The target is a thioredoxin family protein from Pseudomonadota, or possibly one domain of it.

Target sequence: MASRLRLYTRKGCGLCDEMLAQAEPVAQRFGLTIDTVDIDADADLRDRYNTLIPVLVLDRTEVCHHFFDQAALERALTGMSTHG

Starting antibody Fv, numbered sequentially along each chain: VH: QVQLVQSGGEVKKPGASVKVSCKASGYNIDVLLISWVRQAPGQGLEWMGWILLNNGRTNYEQKFQGRVTMTTDTSTGTAYMELRSLTSDDTAVYYCARDAGYDGSSYYYYGMGVWGQGTTVTVSS VL: DIQLTQSPDSLAVSLGERATINCKSSQSLTGRLSKISYLAWYQQKPGQPPKLLIYWASDRASGVPDRFSGSGSGTDFTLTISSLQAEDVAVYYCQQFQGYKWTFGGGTKVDIK

Computed backbone of the complex, before any changes:
């Protein structure tokens, strides 16, 4: 039903804070909020993402990691609206 | 034990280019990000940009955009900074630096805690 | 771009007295998620590379003496040397590392007098 935009993060991650700050206004234009997920709360998430954070994911597909990619997010969100 | 070892000082003429190397030495070279900082004689520190060693992605300070190229050689753990079209205003000590607190689980955490020894570049006619 | 303004440009402090250095940012350095201030302080002695003293505005780097402390948040930050020692004669820089482009303050020279 509703698509989910998630940001995989860690406490004290400056790049994570920056990605969230840049992604939020873009997500808002498409009516979405960003759910943050602390990878240190789950050993499997830590193993998977420890060297990749921040990772922005729409549903099950990575949008970008380390650095925010506005064009990639806009393309992903525009493609989502065709199923609306 | 992990140190950043830079190439030796250079004297250049205006209009030339300089390429400075920065090699992580020691047995643990799992470094994500190298920042380049310069300091002209009697002046403060000036951030030039950084490069991610694992994929070569860069971000440059606007002042240097178009004149600087940062690259990596992942096989040797070496970062390079090339500055083109030199003028006398480019006379400075050039430093590379990385995060202080890397423990294999975080890439970008504490600020610049490990610095190279500096490379003096002198641009004179 | 985020600008950092340090004050004063220089100060002279008697041995054993308190030295106070200010750094003002043109924008908040507070992380949106973490609430951490992404500001560091460095010490640089003549002929040496800078040395990290403080990160996250107030946390001392490993091996830094207790007389060094950082405080502040948002846009206003302070480095304090509670009892100045002879080896503390240096230039001190603040540096922001929020986002993708970083900047240094102009520096503050500390001397003993």
């Amino acid at each position: 039903m509703a698509s989910r935009l998630r940001l995989y993060t860690r406490k004290g991650c400056g790049l994570c804070d920056e990605m969230l700050a840049q992604a939020e206004p873009v997500a808002q234009r498409f009516g979405l909020t960003i759910d943050t997920v602390d990878i240190d709360a789950d050993a499997d998430l830590r193993d998977r993402y420890n060297t990749l954070i921040p990772v922005l994911v729409l549903d099950r597909t990575e949008v970008c990691h380390h650095f925010f990619d506005q064009a990639a997010l806009e393309r992903a969100l525009t493609g989502m609206s065709t199923h609306g | 034990q992990v140190q950043l070892v830079q190439s030796g000082g250079e004297v250049k003429k205006p209009g030339a280019s300089v390429k400075v190397s920065c090699k992580a030495s020691g047995y643990n070279i799992d470094v994500l990000l190298i920042s380049w900082v310069r300091q002209a004689p009697g002046q403060g520190l000036e951030w030039m940009g950084w490069i991610l060693l694992n994929n070569g992605r860069t971000n440059y300070e606007q002042k240097f955009q178009g004149r600087v190229t940062m690259t990596t050689d992942t096989s040797t753990g070496t970062a390079y900074m090339e500055l083109r079209s030199l003028t006398s205003d480019d006379t400075a000590v050039y430093y590379c630096a990385r995060d202080a607190g890397y423990d294999g689980s975080s890439y970008y955490y504490y600020g610049m805690g490990v610095w190279g020894q500096g490379t003096t570049v002198t641009v004179s006619s | 771009d985020i600008q950092l303004t340090q004050s004063p440009d220089s100060l002279a402090v008697s041995l054993g007295e308190r030295a106070t250095i200010n750094c003002k940012s043109s924008q908040s350095l507070t992380g949106r998620l973490s609430k951490i201030s992404y500001l560091a302080w460095y010490q640089q002695k003549p002929g040496q590379p800078p040395k990290l003293l403080i990160y996250w505005a107030s946390d001392r780097a490993s091996g830094v003496p207790d007389r060094f402390s950082g405080s502040g948040s948002g846009t206003d930050f302070t480095l304090t040397i509670s009892s100045l020692q002879a080896e503390d004669v240096a230039v001190y820089y603040c540096q922001q590392f929020q986002g993708y482009k970083w900047t240094f303050g102009g520096g503050t020279k500390v001397d003993i007098k």

All structures here are computer models, so read every effect on binding as a prediction, not a measurement.

Would heavy-chain S106T with light-chain L33Y hurt how this binder sticks to the target?

Result: No, the model predicts no real effect. T106 rests against target R10 and D40, where serine only grazed R10. Y33 packs on target L20 and E24 and hydrogen-bonds to E24, but gives up leucine's contacts with T9, T36 and D17. Gains and losses may cancel, and the starting design remains the parent.

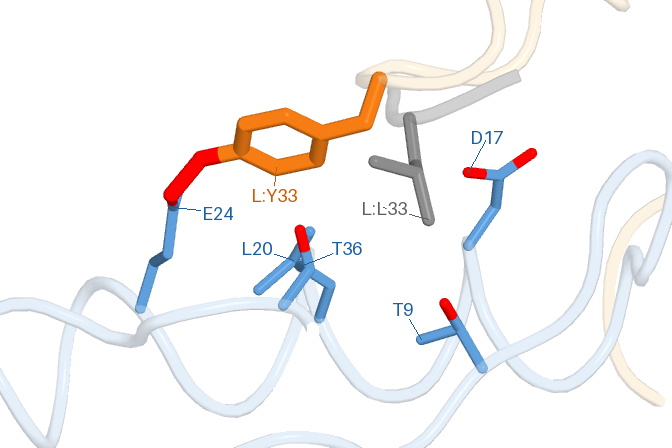
Light-chain L33Y near target D17, L20 and E24, with the old side chain gray, the new one orange and target residues blue. The close-ups each come from a single predicted structure, whose polar contacts are dashed; some don't hold up in repeat predictions, and the text doesn't count them.

Is a design with heavy-chain Y108N/Y109D and light-chain L33K/Q98H at least as good as the parent?

Result: No, it is predicted to fall far short. Y109 had packed on target G12 and L33 on T9 and T36, while the other two residues had no stable contact. Charges may suit those packing sites poorly, but the design cannot be placed reliably, so the cause is uncertain.

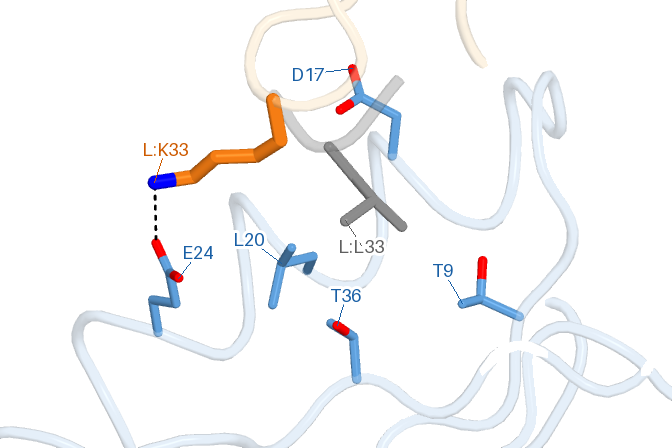
Light-chain L33K with target T9, D17 and T36.

Would heavy-chain R57F/S105R/Y107R/Y109E help or hurt the interaction?

Result: Hurt, according to the model. The original residues touch target F67, N50, T51 and G12, respectively. All four change at once and no dependable pose emerges, so no single mutation can be blamed.

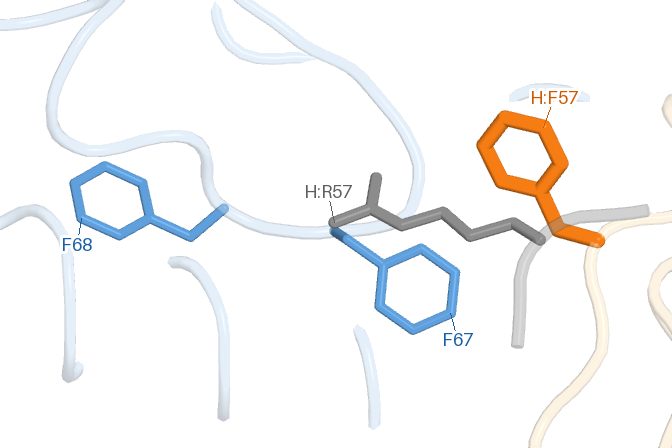
Heavy-chain R57F with target F67 and F68.

Tell me whether light-chain G99Q, in CDR-L3, affects binding.

Result: It doesn't appear to in the model. Glycine only brushes target E18, whereas Q99 forms a backbone hydrogen bond to it, and nearby tyrosines gain packing on target L15 and F68. These contacts bring no clear advantage, and the mutation is not kept.

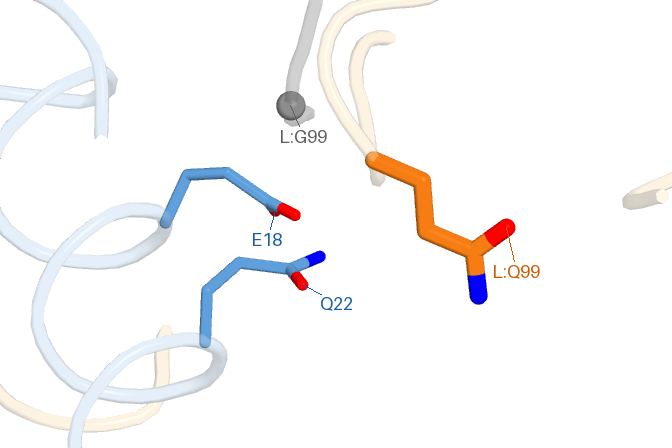
Light-chain G99Q with target E18 and Q22.

Would heavy-chain V31N/L52F weaken the hold on the target?

Result: No, it should actually help. In CDR-H1, N31 hydrogen-bonds to the backbone of target T51, where valine had no lasting contact. In CDR-H2, F52 keeps leucine's packing on target F67 and also reaches H66, plausibly because a broad ring suits this aromatic loop. Either mutation could be responsible, and both enter the new parent.

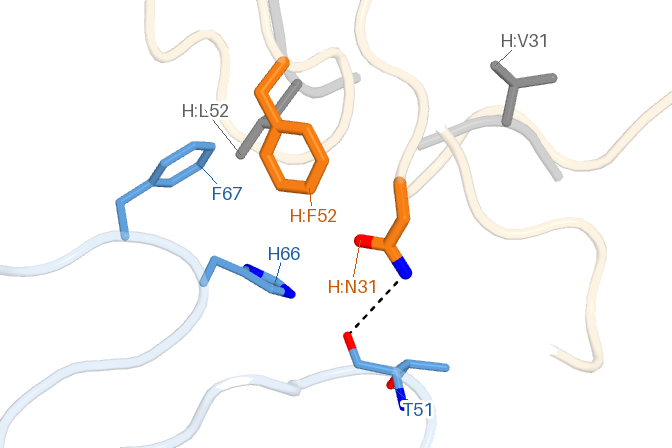
Heavy-chain L52F and V31N with target T51, H66 and F67.

Does combining heavy-chain N55I/R57Y with light-chain G31M/Y100W at least match the parent?

Result: No, its predicted binding is weaker. I55 and Y57 pack on target F67, and M31 on D17 and E18. However, W100 loses tyrosine's hydrogen bond to the target F68 backbone and its packing on E18, though it touches L15 and F67. Heavy-chain N31, W50 and F52 also lose contacts. The added greasy surface apparently fails to compensate.

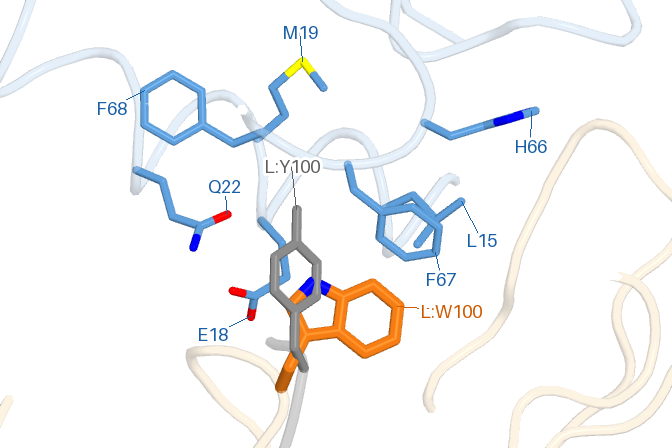
Light-chain Y100W with target L15, E18, F67 and F68.

Would heavy-chain F52L with light-chain Y100R help or hurt?

Result: Hurt, and badly, in the prediction. No trustworthy pose is found once the rings that packed on target H66, F67 and E18 are gone. The starting design tolerated L52, which casts suspicion on placing arginine beside the nonpolar F67, although that mutation is not tested alone.

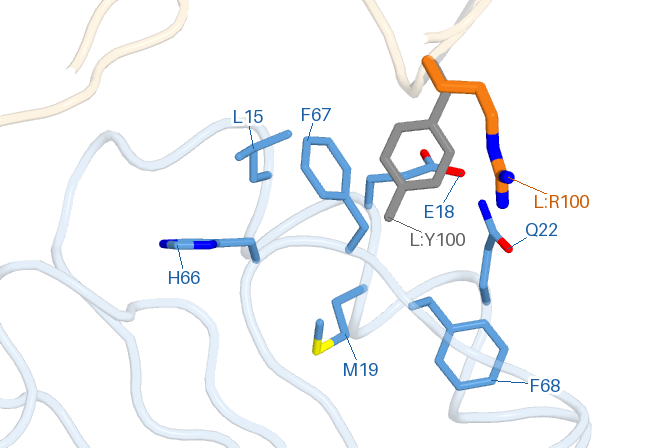
Light-chain Y100R, laid onto the parent's pose, with target E18, F67 and F68.

Do heavy-chain N55L/S106D and light-chain R32K/L33Q change how the binder binds?

Result: They seem to: modeled binding weakens. K32 keeps the positive charge but loses arginine's salt bridge to target E24 and its packing on L20 and A21. Q33 loses contact with target T9 and the backbone hydrogen bond to D17. The new heavy-chain residues only skim the target, so the loosened CDR-L1 is a likely cause.

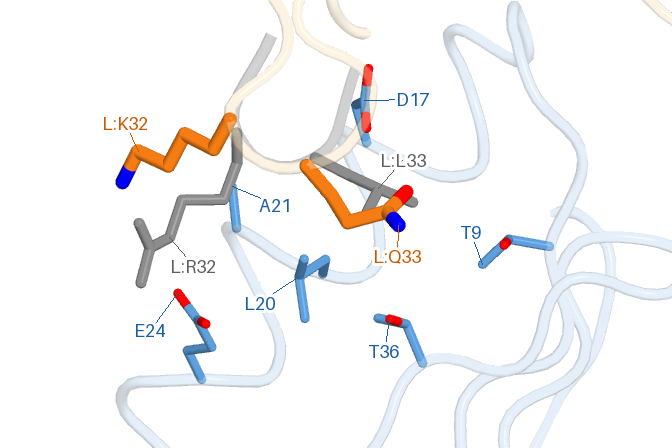
Light-chain L33Q and R32K with target D17, L20 and E24.

Would heavy-chain S106T with light-chain L33Y/K35D/D59T harm binding?

Result: No, it is expected to help, and this becomes the parent. Y33 keeps the backbone hydrogen bond to target D17, lies along T9, R10, K11 and T36, and hydrogen-bonds to D38. T106 packs on target R10. Neither position 35 nor 59 touches the target consistently, before or after. S106T and L33Y were neutral earlier, with the tyrosine sitting differently, so the other mutations or the changed parent may matter.

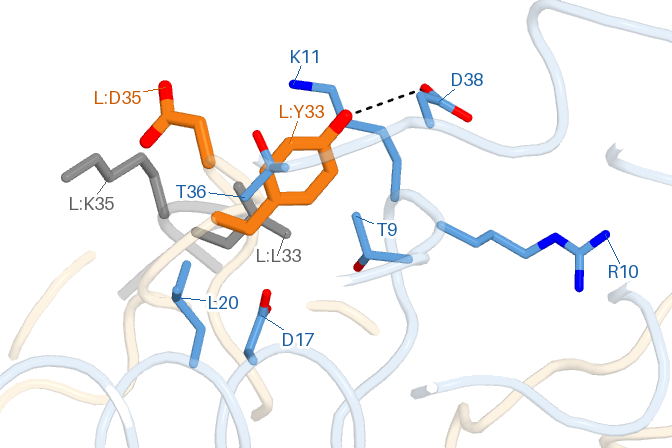
Light-chain L33Y and K35D with target R10, K11, D17 and D38.

Does light-chain Y33V/Y100L hold its own against the parent?

Result: No, it is predicted to fall short. V33 still contacts target T9 and D17 but loses R10, K11, T36 and the hydrogen bond to D38. L100 touches only target E18, losing L15, F67 and the bond to F68. These smaller side chains probably lack both the reach and the hydroxyl of tyrosine.

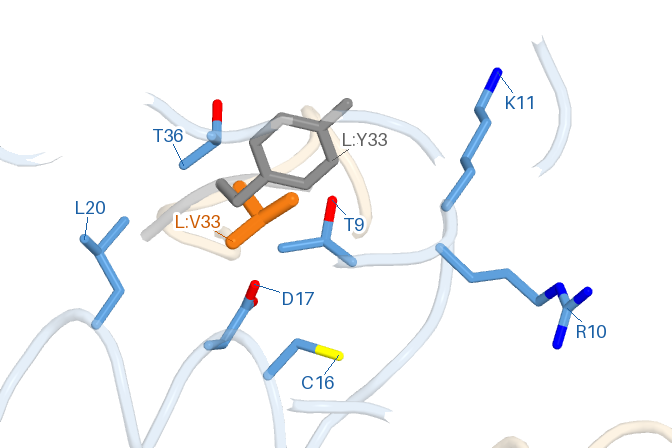
Light-chain Y33V with target T9, C16, D17 and L20.

Would heavy-chain L33P/R57W with light-chain R32Y/Y38R strengthen or weaken the interaction?

Result: Weaken it greatly, the model suggests. In the parent, L33 and R57 lie by target F67, R32 forms the salt bridge to E24, and Y38 hydrogen-bonds to C13 and D17. Losing these light-chain anchors could explain the drop, but the new pose is too uncertain to tell.

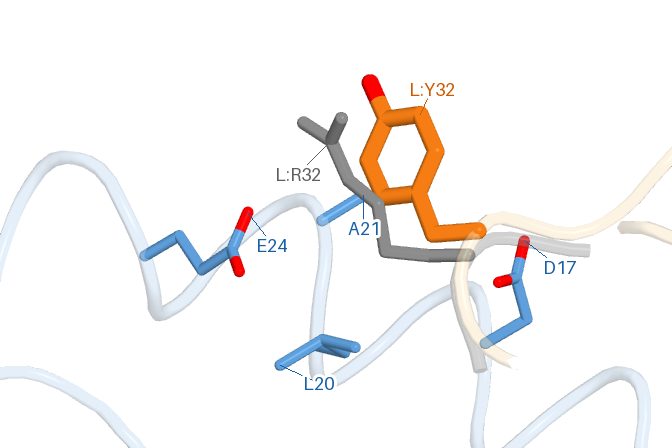
Light-chain R32Y with target L20, A21 and E24.

Tell me whether heavy-chain Y107A with light-chain Y38R affects binding.

Result: It seems to: predicted binding weakens sharply. Position 107 makes only glancing contact either way. R38 gains a salt bridge to target D17 but loses tyrosine's packing on G14 and D17 and its bond to the C13 backbone. Light-chain Y33 and S34 lose hydrogen bonds too. A complementary charge seems a poor substitute for the ring's fit.

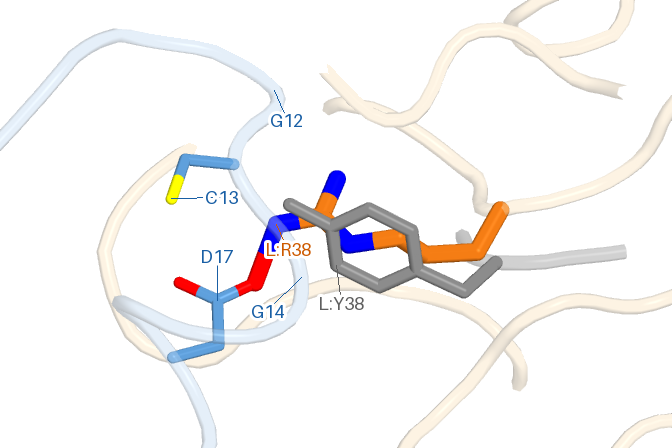
Light-chain Y38R with target G12, C13, G14 and D17.

Would light-chain I36Y, in CDR-L1, hurt how the binder sticks?

Result: No, it should help, and it joins the parent. Isoleucine hardly reaches target G12, whereas tyrosine packs against it. Light-chain W56 also gains a hydrogen bond to the G12 backbone, and light-chain F97 packs on target L15. Glycine leaves its backbone exposed, which likely suits a flat ring. Here the gain belongs to one mutation.

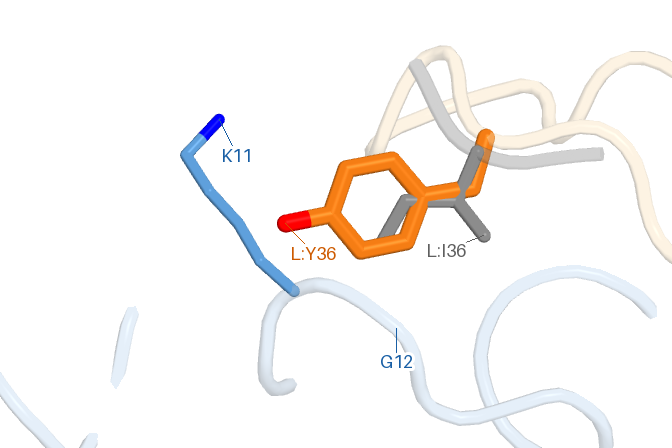
Light-chain I36Y with target K11 and G12.

Is light-chain Y33E/Y36T at least the parent's equal?

Result: No, it falls far below in the prediction. E33 touches target L20 and hydrogen-bonds to T36 but loses T9, R10, K11, D17 and D38. Its negative charge may be unwelcome near those two aspartates. T36 of the light chain still packs on target G12, but heavy-chain Y108 no longer does.

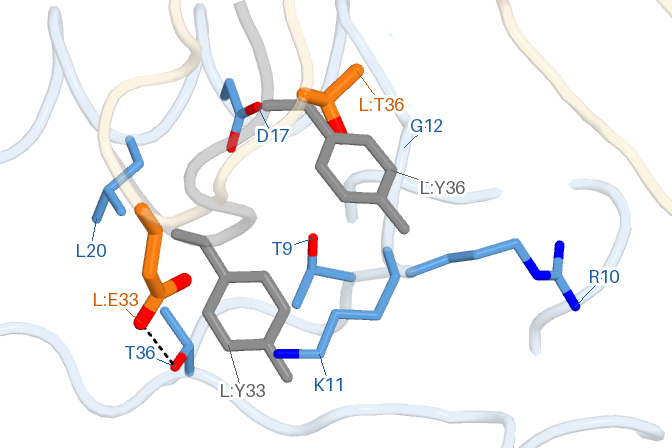
Light-chain Y33E and Y36T with target G12, D17, L20 and T36.

Would light-chain G31N/Y38K help or hurt?

Result: Hurt, by a wide predicted margin. N31 adds a hydrogen bond to target D17, which glycine only grazed. K38 merely packs on D17, losing G12, C13, G14 and both of tyrosine's hydrogen bonds. Every design with a positive charge here fares badly, suggesting that the ring matters, though each carries other mutations.

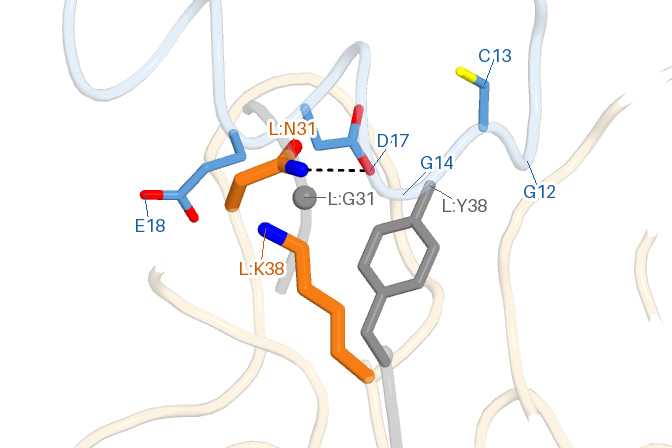
Light-chain Y38K and G31N with target G12, C13, G14 and D17.

Does heavy-chain Y109R, in CDR-H3, affect binding?

Result: It seems to: computed binding becomes much weaker. Arginine still packs on target L15, but the backbone-to-backbone hydrogen bond with G14 disappears. Light-chain F97 loses target G14 and L15, and light-chain G99 loses its bond to E18. The tyrosine probably helps seat both CDR3 loops against the start of this helix.

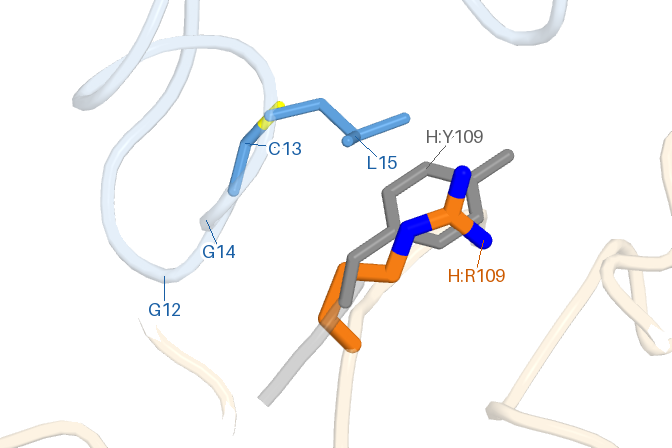
Heavy-chain Y109R with target G14 and L15.

Would heavy-chain L33F/W50Y/Y109H with light-chain G99V be a setback?

Result: Yes, a large one is predicted. F33 gains packing on target L15 and F67, but Y50 hardly touches F67, which tryptophan had covered. H109 loses target L15 and the bond to G14, and V99 loses the bond to E18. Light-chain F97 loses contact as it did with Y109R, hinting that just any ring will not do at heavy-chain 109.

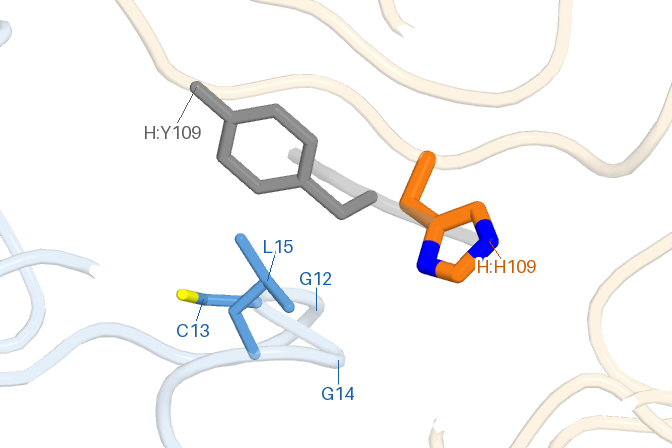
Heavy-chain Y109H with target G12, G14 and L15.

The best design carries heavy-chain V31N/L52F/S106T and light-chain L33Y/K35D/I36Y/D59T. Its predicted binding is far better than the start's, with moderate confidence in the modeled interface.

Final sequence: VH: QVQLVQSGGEVKKPGASVKVSCKASGYNIDNLLISWVRQAPGQGLEWMGWIFLNNGRTNYEQKFQGRVTMTTDTSTGTAYMELRSLTSDDTAVYYCARDAGYDGSTYYYYGMGVWGQGTTVTVSS VL: DIQLTQSPDSLAVSLGERATINCKSSQSLTGRYSDYSYLAWYQQKPGQPPKLLIYWASTRASGVPDRFSGSGSGTDFTLTISSLQAEDVAVYYCQQFQGYKWTFGGGTKVDIK

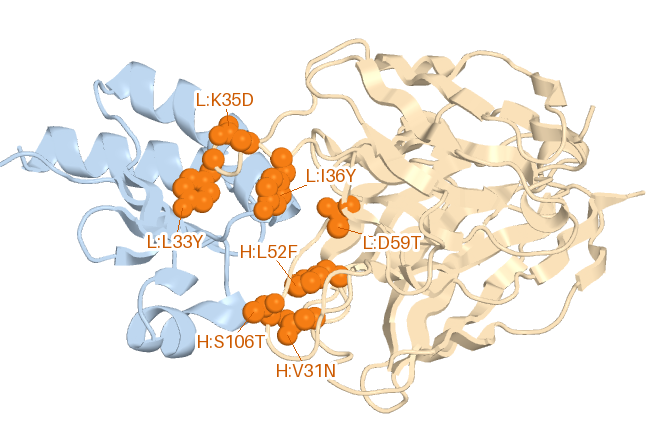
The final complex, with the target pale blue, the binder pale orange and side chains that differ from the start as orange spheres.

The predictions favor aromatic side chains around the target's G12–L15 stretch: tyrosines at light-chain 36 and 38 and heavy-chain 109, supported by light-chain W56 and F97. Single mutations back this at positions 36 and 109, while the other preferences are inferred from combinations and contacts. Target H66–F68 is best covered by heavy-chain W50 and F52 and by light-chain Y100, which also hydrogen-bonds to the F68 backbone.

In CDR-L1, the models favor R32 paired with target E24, Y33 reaching D38, and hydrogen bonds to D17 from Y33, S34 and Y38. They disfavor swapping the interface tyrosines for charged or smaller residues, even when a salt bridge results, and adding nonpolar bulk at the expense of existing hydrogen bonds.